The target is a bacterial DUF1993 domain-containing protein.

Target sequence: MNRDIVAQFIKMLTNLDQCLAKAEAHAAAKKFNVENFFGDRLIVDMLPFSKQVLICCDSARAVVATASLSEPPVLGDDPKTMADLRAHVAKTLTYLQSKLDADFSQYASGHYYPYWAGGKGMDGHTCVHEYGIPNFYFHLTMTYALLRKAGVELGKGDYLGAINLQ

Starting binder, a 69-residue minibinder: GMRPVEVVEIEEKDFKALMKAAAKKFDEENKSLGDDEKTGPWIRVLELPSGRLHVKVFRVPKEYSPFVN

Predicted structure:
Amino acid sequence: MNRDIVAQFIKMLTNLDQCLAKAEAHAAAKKFNVENFFGDRLIVDMLPFSKQVLICCDSARAVVATASLSEPPVLGDDPKTMADLRAHVAKTLTYLQSKLDADFSQYASGHYYPYWAGGKGMDGHTCVHEYGIPNFYFHLTMTYALLRKAGVELGKGDYLGAINLQ
Amino acid sequence: GMRPVEVVEIEEKDFKALMKAAAKKFDEENKSLGDDEKTGPWIRVLELPSGRLHVKVFRVPKEYSPFVN
Repeated sequence: MNRDIVAQFIKMLTNLDQCLAKAEAHAAAKKFNVENFFGDRLIVDMLPFSKQVLICCDSARAVVATASLSEPPVLGDDPKTMADLRAHVAKTLTYLQSKLDADFSQYASGHYYPYWAGGKGMDGHTCVHEYGIPNFYFHLTMTYALLRKAGVELGKGDYLGAINLQ
Repeated sequence: GMRPVEVVEIEEKDFKALMKAAAKKFDEENKSLGDDEKTGPWIRVLELPSGRLHVKVFRVPKEYSPFVN
């Protein structure tokens, strides 16, 4: 765990914001309410699009706060619209950018006991690598998939973004 | 929010009691909440050089659990 993971989250969430911009443009071009995306689900028993975005952002903030042995920021928002989700992504990016030079050297030393673990816990290495990072990509992929399902003209290139080729 | 609801320094032997008390407190608070509003404790433990534990209890939405799709 180091600044390269933070930089990767920043890149991937920047790509997500561009996908959200394309979703807004798609709704405008097709003349439907952009907020129809907010509550959309892959299937009836999965969390809606809005929660997929919010949990994706929270996972990135939580990984970085965990790895720096710090507290995640209080954002103070309650997103209700697609524009609010983009603002939440922007606040998350600002936080992540502020942590690029944080000290991650002790990231394995914390121990974490989630309420869902029956009194069991995990160290910082497990929390970051087995839980937080996979969880971030799970919800990130869900946001891409839901926009693609709804007809937004996205490809894997929108998900990956620019690759520094030499 | 994501601020801790409890910050304490304790002896290692007292940690299991702290976990039980936190779970009980959150369960009681949840009785007046809708299912989508319920929260659970996320407990962070740092071992100090003295061997004592620095413990923070965070409030996390239950829908953020790996058991919610």

All structures and binding effects described here were computed, and however plausible they look, none was measured.

The first candidate put W42G/R44K/K56R/S65K into the starting design, which served as the template. On the binder's second strand, W42 lay against the target's Y112, P114, M122, C127 and Y131, and R44 hydrogen-bonded to the target backbone at L69 and S70. K56 formed a salt bridge with the target's E71, while S65 only grazed the surface. Computed binding went down sharply, and the binder could no longer be placed with confidence. Trading a large ring for a flexible glycine is a plausible cause, though any of the edits could have contributed.

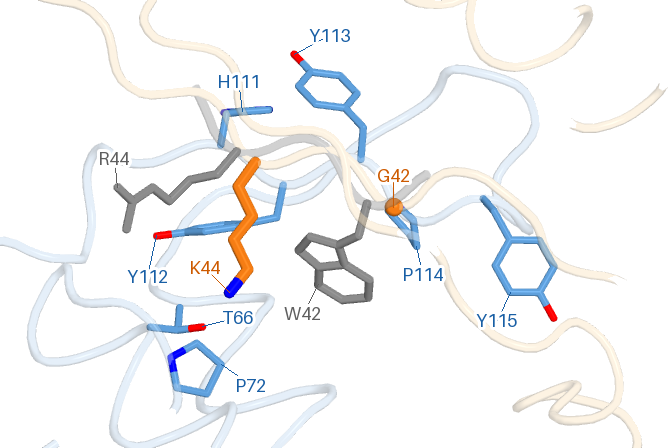
W42G and R44K near the target's Y112, Y113, P114 and Y115, with old side chains in gray, new ones in orange and target residues in blue. Each close-up shows one of several predicted models, with close polar atoms joined by dashes; the description keeps to bonds found in a majority of the models.

Next came M19K/G40V/P41G/K62R. M19, in the binder's helix, rested on the target's Y113, and G40, P41 and K62 gathered around the target's Y115, the latter two bonding to it through their backbones. Computed binding fell steeply. V40 leaned on Y115 and K19 reached the backbone of the target's G119, but G41 kept only its backbone bond and R62 lost steady contact. A looser hold on Y115 may have outweighed the gains.

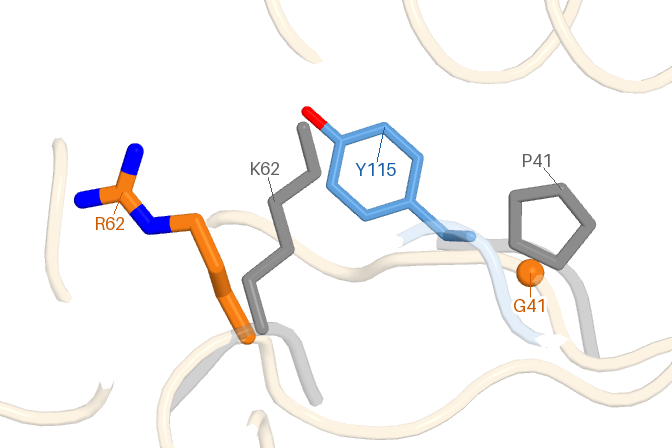
P41G and K62R beside the target's Y115.

In E12A/W42M/L48E/N69S, E12 and L48 had no steady target contact, W42 was the broadly packed ring, and the terminal N69 met the target's M46 and L47. The result was a large drop in computed binding. M42 covered only the target's Y112 and P114, while S69 kept the L47 bond and added the target's Q52 and F138. These contacts did not clearly explain so large a loss.

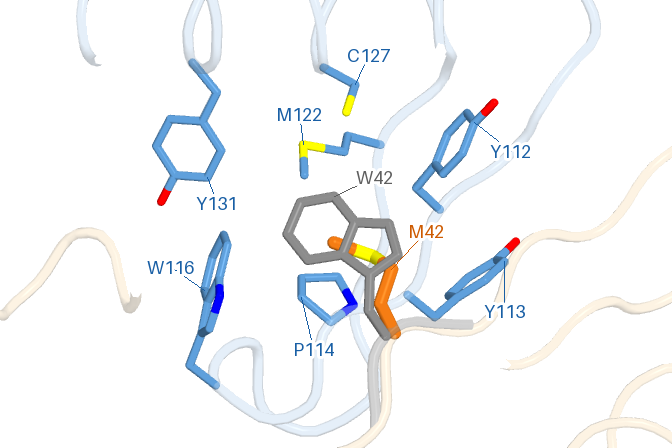
W42M among the target's Y112, P114, M122, C127 and Y131.

R44M/V45K/P66F/N69P changed the second strand and the tail. Besides the contacts of R44 and N69, it involved V45, paired by its backbone with the target's H111, and P66, seated on the target's W116 and Y131. Computed binding went down. K45 kept the pairing and F66 spread onto the target's D58, S59 and A62, but M44 and P69 lost their predecessors' hydrogen bonds. Extra packing apparently did not make up for them.

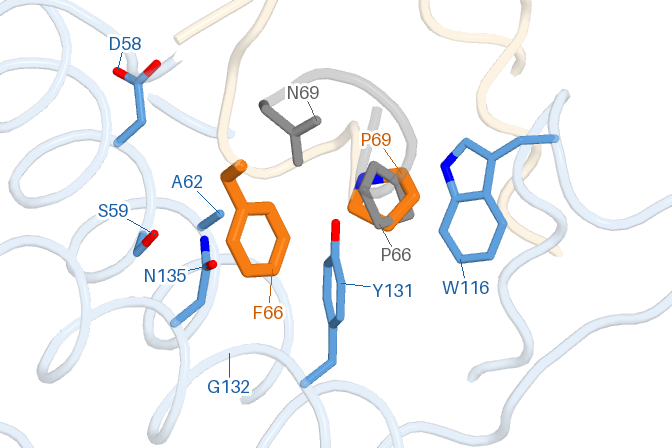
P66F and N69P near the target's D58, A62, W116 and Y131, with the old binder laid onto the new pose.

P4L/M19Q/W42M/N69S repeated two earlier edits alongside changes to P4, which touched the target's E71, and M19, which touched its Y113. Computed binding went up, and this candidate became the template, carrying all four edits forward. L4 stayed on E71, Q19 hydrogen-bonded to the target backbone at G119, and the binder's R44 gained a salt bridge with E71. Since W42M/N69S had also appeared in a steep decline, the difference lay in adding P4L/M19Q, leaving out E12A/L48E, or both.

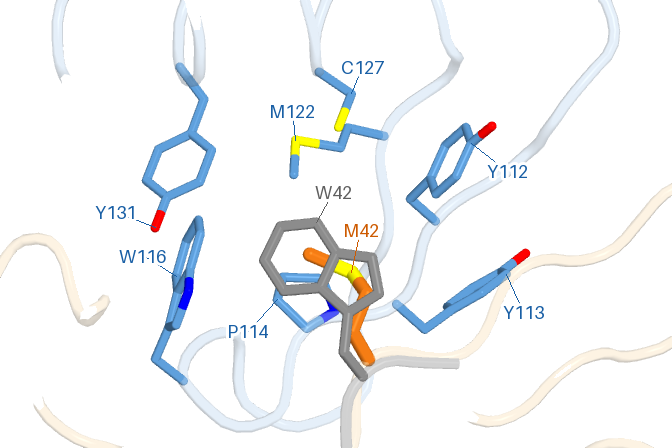
W42M with the target's Y112, P114, M122 and Y131 around it.

The following candidate was P41F/R44M/V45F/E63Q. P41, R44 and V45 lined the strand running along the target's H111 to Y115, and E63 formed a salt bridge with the target's K51. Computed binding dropped a long way. The binder shifted: F41 paired with the target's Y113 instead of Y115, F45 lost its backbone bond, and Q63 moved to the target's Y112 and Y131. The strand seemed to have slipped out of register.

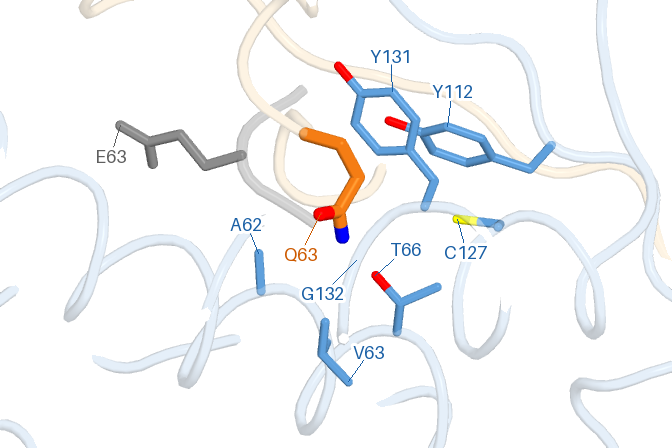
E63Q near the target's A62, T66, Y112 and Y131, with the old binder laid onto the new pose.

M2W/P61S/S65W/S69K worked on both ends of the binder. M2 sat on the target's P72, P61 and S65 made backbone bonds to its Y115, and S69 met its Q52 and F138. Computed binding declined. W2 packed more widely and K69 found a salt bridge with the target's D45, but S69's contacts disappeared, as did the bridge between binder R44 and target E71. The new contacts may simply have come at the expense of better ones.

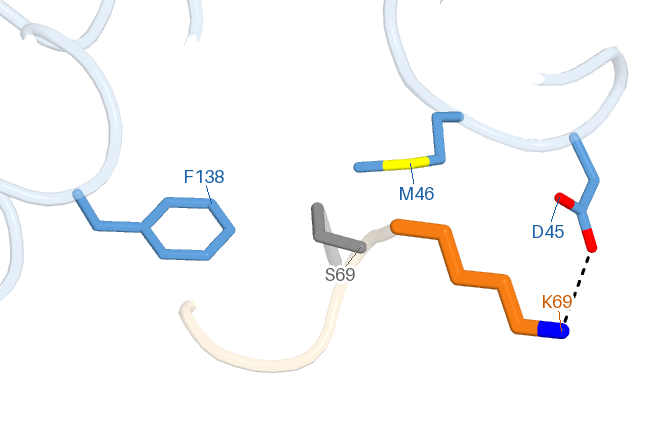
S69K with the target's D45, M46 and F138.

With F15M/P41L/R44Q/K56F, the edits reached F15 on the target's Y113, P41 on its Y115, and R44 and K56, both salt-bridged to its E71. Down went computed binding, by a wide margin. M15 lost steady contact, L41 kept only the backbone bond, Q44 turned to the target's T66, and F56 lay on its L69. Weakening the packing on both tyrosines while removing the positive charges at E71 probably added up.

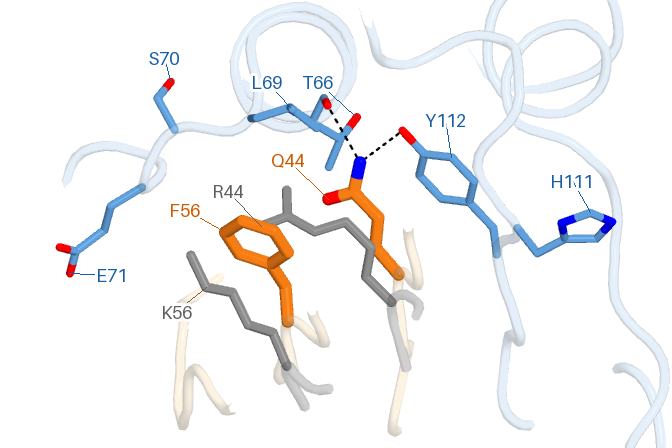
R44Q and K56F around the target's T66, L69, E71 and Y112.

M2R/D36E/P41V/S65N replaced M2 on the target's P72, D36 at the fringe of its K51, and P41 and S65 on its Y115. Computed binding came out lower. R2 added a hydrogen bond to the target's T66, but V41 stopped packing on Y115 and N65 left it. The binder's R44 also let go of the target's L69, S70 and E71, so losses in either place could have been responsible.

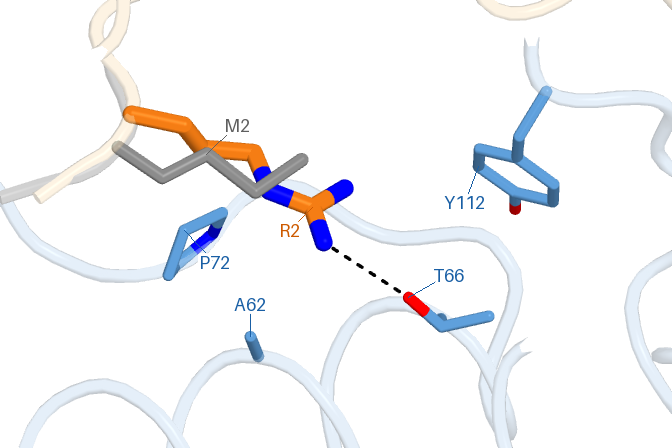
M2R near the target's A62, T66, P72 and Y112.

K16P/P61Y altered K16, a helix residue that just brushed the target's G119, and P61, whose backbone bonded to the target's Y115. Computed binding stayed about level, and the template was kept. Neither new residue made much contact. The loss of a few hydrogen bonds, including P61's, appeared to matter little.

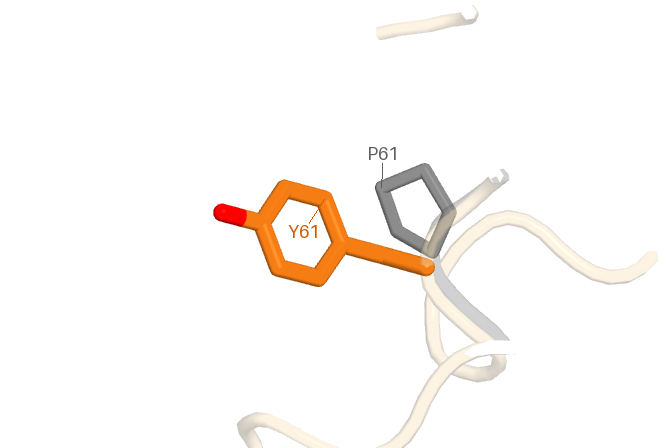
P61Y, with no target residue close enough to be drawn.

R44Y/F58W changed R44, with its polar links to the target's S70 and E71, and the third strand's F58, which lay on the target's E71 and P72. Computed binding went down. W58 touched the same residues as before, while Y44 packed on the target's L69, G110 and Y112 without hydrogen bonding. That suggested a ring could fill the space but not do arginine's polar work.

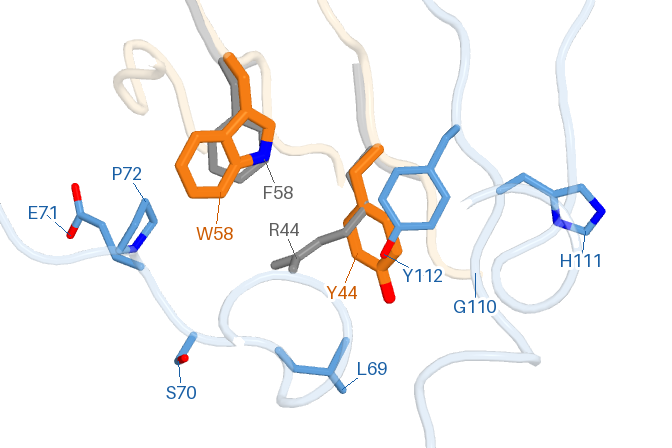
R44Y and F58W by the target's L69, E71, P72 and Y112.

In L4R/F15W, the outgoing residues were L4, against the target's E71, and F15, against its Y113. This pair lowered computed binding. W15 stayed on Y113 and R4 made a salt bridge with E71, but the binder's R44 lost its own bridge and its hold on the target's L69 and S70. The two arginines may have competed for one spot.

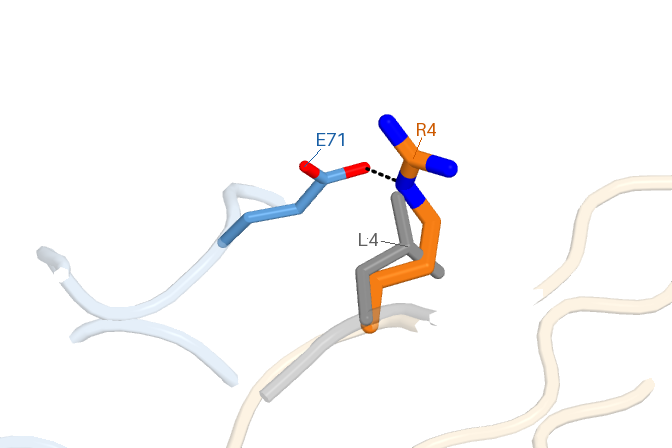
L4R next to the target's E71.

R44L/K62W swapped R44, between the target's Y112 and its L69 to E71 loop, and K62, on its Y115. Computed binding again fell. W62 preserved the lysine's contacts, whereas L44 touched only the target's G110 and Y112, and the binder's K56 and F58 came away from E71. Release of that target loop was the likelier cause.

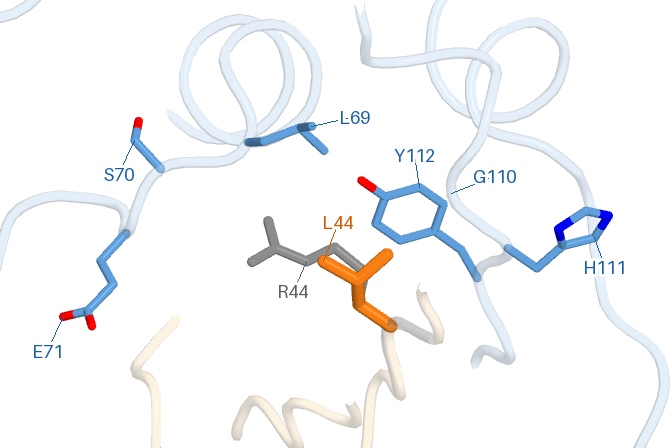
R44L amid the target's L69, S70, E71 and Y112.

R44K/F67D kept a positive charge at the same strand position and made F67, which barely reached the target's W116, acidic. The candidate lost computed binding. K44 retained only the packing on the target's Y112, and D67 had no steady partner. Charge alone seemed insufficient, perhaps because lysine lacks arginine's flat, multi-pronged hydrogen-bonding tip, although F67D could share the blame.

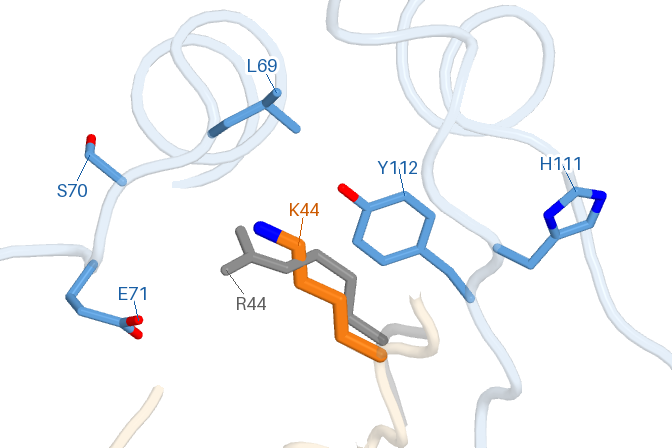
R44K with the target's L69, S70, E71 and Y112.

G1E/P61W involved the binder's first residue, loosely near the target's D58, and P61 with its backbone bond to the target's Y115. There was no real change in computed binding, so the template stood. E1 made hydrogen bonds to the target's D58 and L75 but sat near the like charge of its D77, effects that may have cancelled. W61, like the earlier tyrosine, hardly met the target.

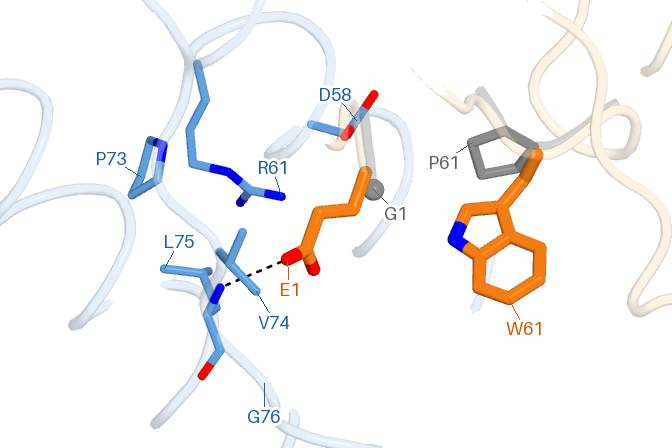
G1E and P61W, with target residues including D58, V74 and L75.

K56Q/Y64D changed K56, salt-bridged to the target's E71, and the tail's Y64, which lay on the target's I55 and D58 and hydrogen-bonded to D58 and Y131. Computed binding rose, and both edits passed into a new template. D64 kept I55 and hydrogen-bonded to the target's Y131 and N135. The binder's R44 gained bonds to the target's A65 backbone and Y112, while neither it nor Q56 bridged to E71. Those salt bridges were evidently dispensable here, and the new hydrogen bonds may have supplied the gain, though the two edits were not separated.

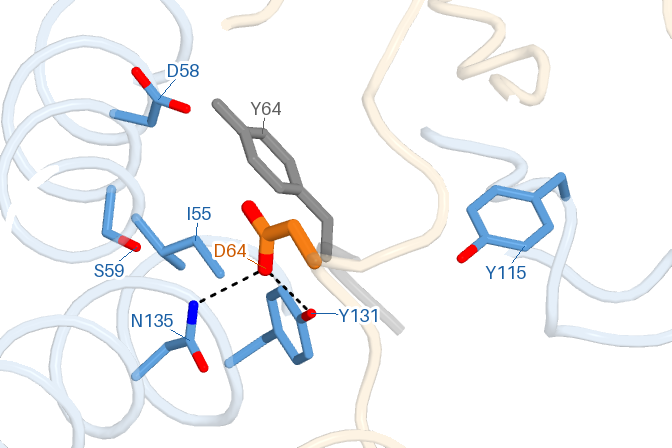
Y64D among the target's I55, D58, Y131 and N135.

M42L/K62Y replaced M42, on the target's Y112 and P114, and K62, on its Y115. Computed binding held roughly steady, and neither edit was kept. Both new side chains packed where the old ones had, which probably explained the tolerance. The binder's D64 traded its bonds to the target's Y131 and N135 for a backbone bond to Y131, a hint that this network had some slack.

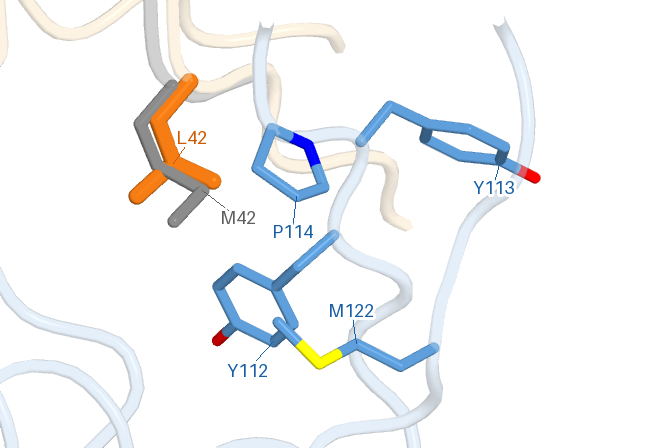
M42L beside the target's Y112, P114 and M122.

V45Q/D64E edited V45, paired with the target's H111 and resting on its Y113, and D64, bonded to its Y131 and N135. Computed binding was essentially unmoved, leaving the template in place. Q45 kept valine's contacts, as fits a position that works largely through its backbone. E64 lost the hydrogen bonds and approached the target's acidic D58, with added packing there perhaps compensating.

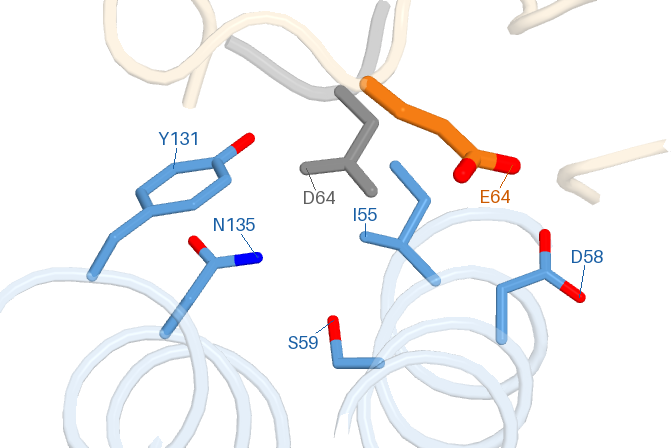
D64E near the target's I55, D58, Y131 and N135.

R3I/F15L/L46F/D64Y changed R3 on the target's V74, F15 on its Y113, L46 at the edge of its L69 and G110, and D64 at its Y131 and N135. Computed binding went down. I3 lost contact, L15 stayed on Y113, F46 packed more closely, and Y64 resumed its earlier contacts. The binder's R44 lost its bonds to the target's A65 and Y112, so undoing that arrangement may have contributed.

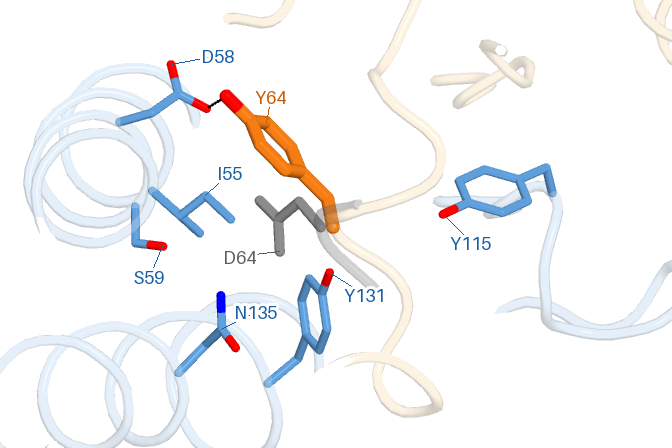
D64Y with the target's I55, D58, Y131 and N135.

The best design overall was the K56Q/Y64D candidate, carrying P4L/M19Q/W42M/K56Q/Y64D/N69S relative to the start, with higher computed binding and a confidently predicted interface.

Final sequence: GMRLVEVVEIEEKDFKALQKAAAKKFDEENKSLGDDEKTGPMIRVLELPSGRLHVQVFRVPKEDSPFVS

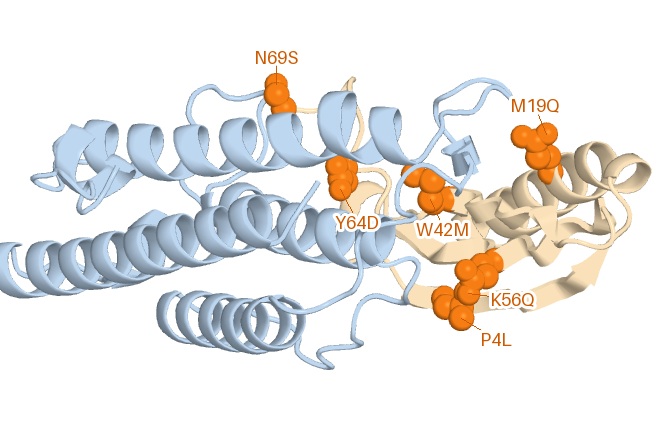
The whole final complex, with the target in pale blue, the binder in pale orange and side chains that differ from the start as orange spheres.

The predictions favor a binder whose second strand pairs, through positions 41, 43 and 45, with the target's Y115, Y113 and H111. Along that strand they favor proline at 41 to pack on Y115, a hydrophobic side chain such as methionine or leucine at 42 for the target's Y112 and P114, and arginine at 44 to bond with the target backbone at A65 and S70. From the binder's helix, F15 covers the target's Y113 and Q19 reaches its G119. Every candidate that replaced F15, P41 or R44 lowered computed binding, although always in company with other edits.

In the binder's tail, the favored arrangement has E63 facing the target's K51, an acidic residue at 64 (aspartate, with glutamate about equal), small S65 and P66 by the target's W116 and Y131, and S69 at its L47, Q52 and F138. Binder position 61 tolerated large rings, 62 accepted tyrosine, and 45 accepted glutamine.

The predictions argue against glycine at binder positions 41 and 42, edits that shift the strand's register, and chasing extra bulk or salt bridges at the edges when they disturb R44.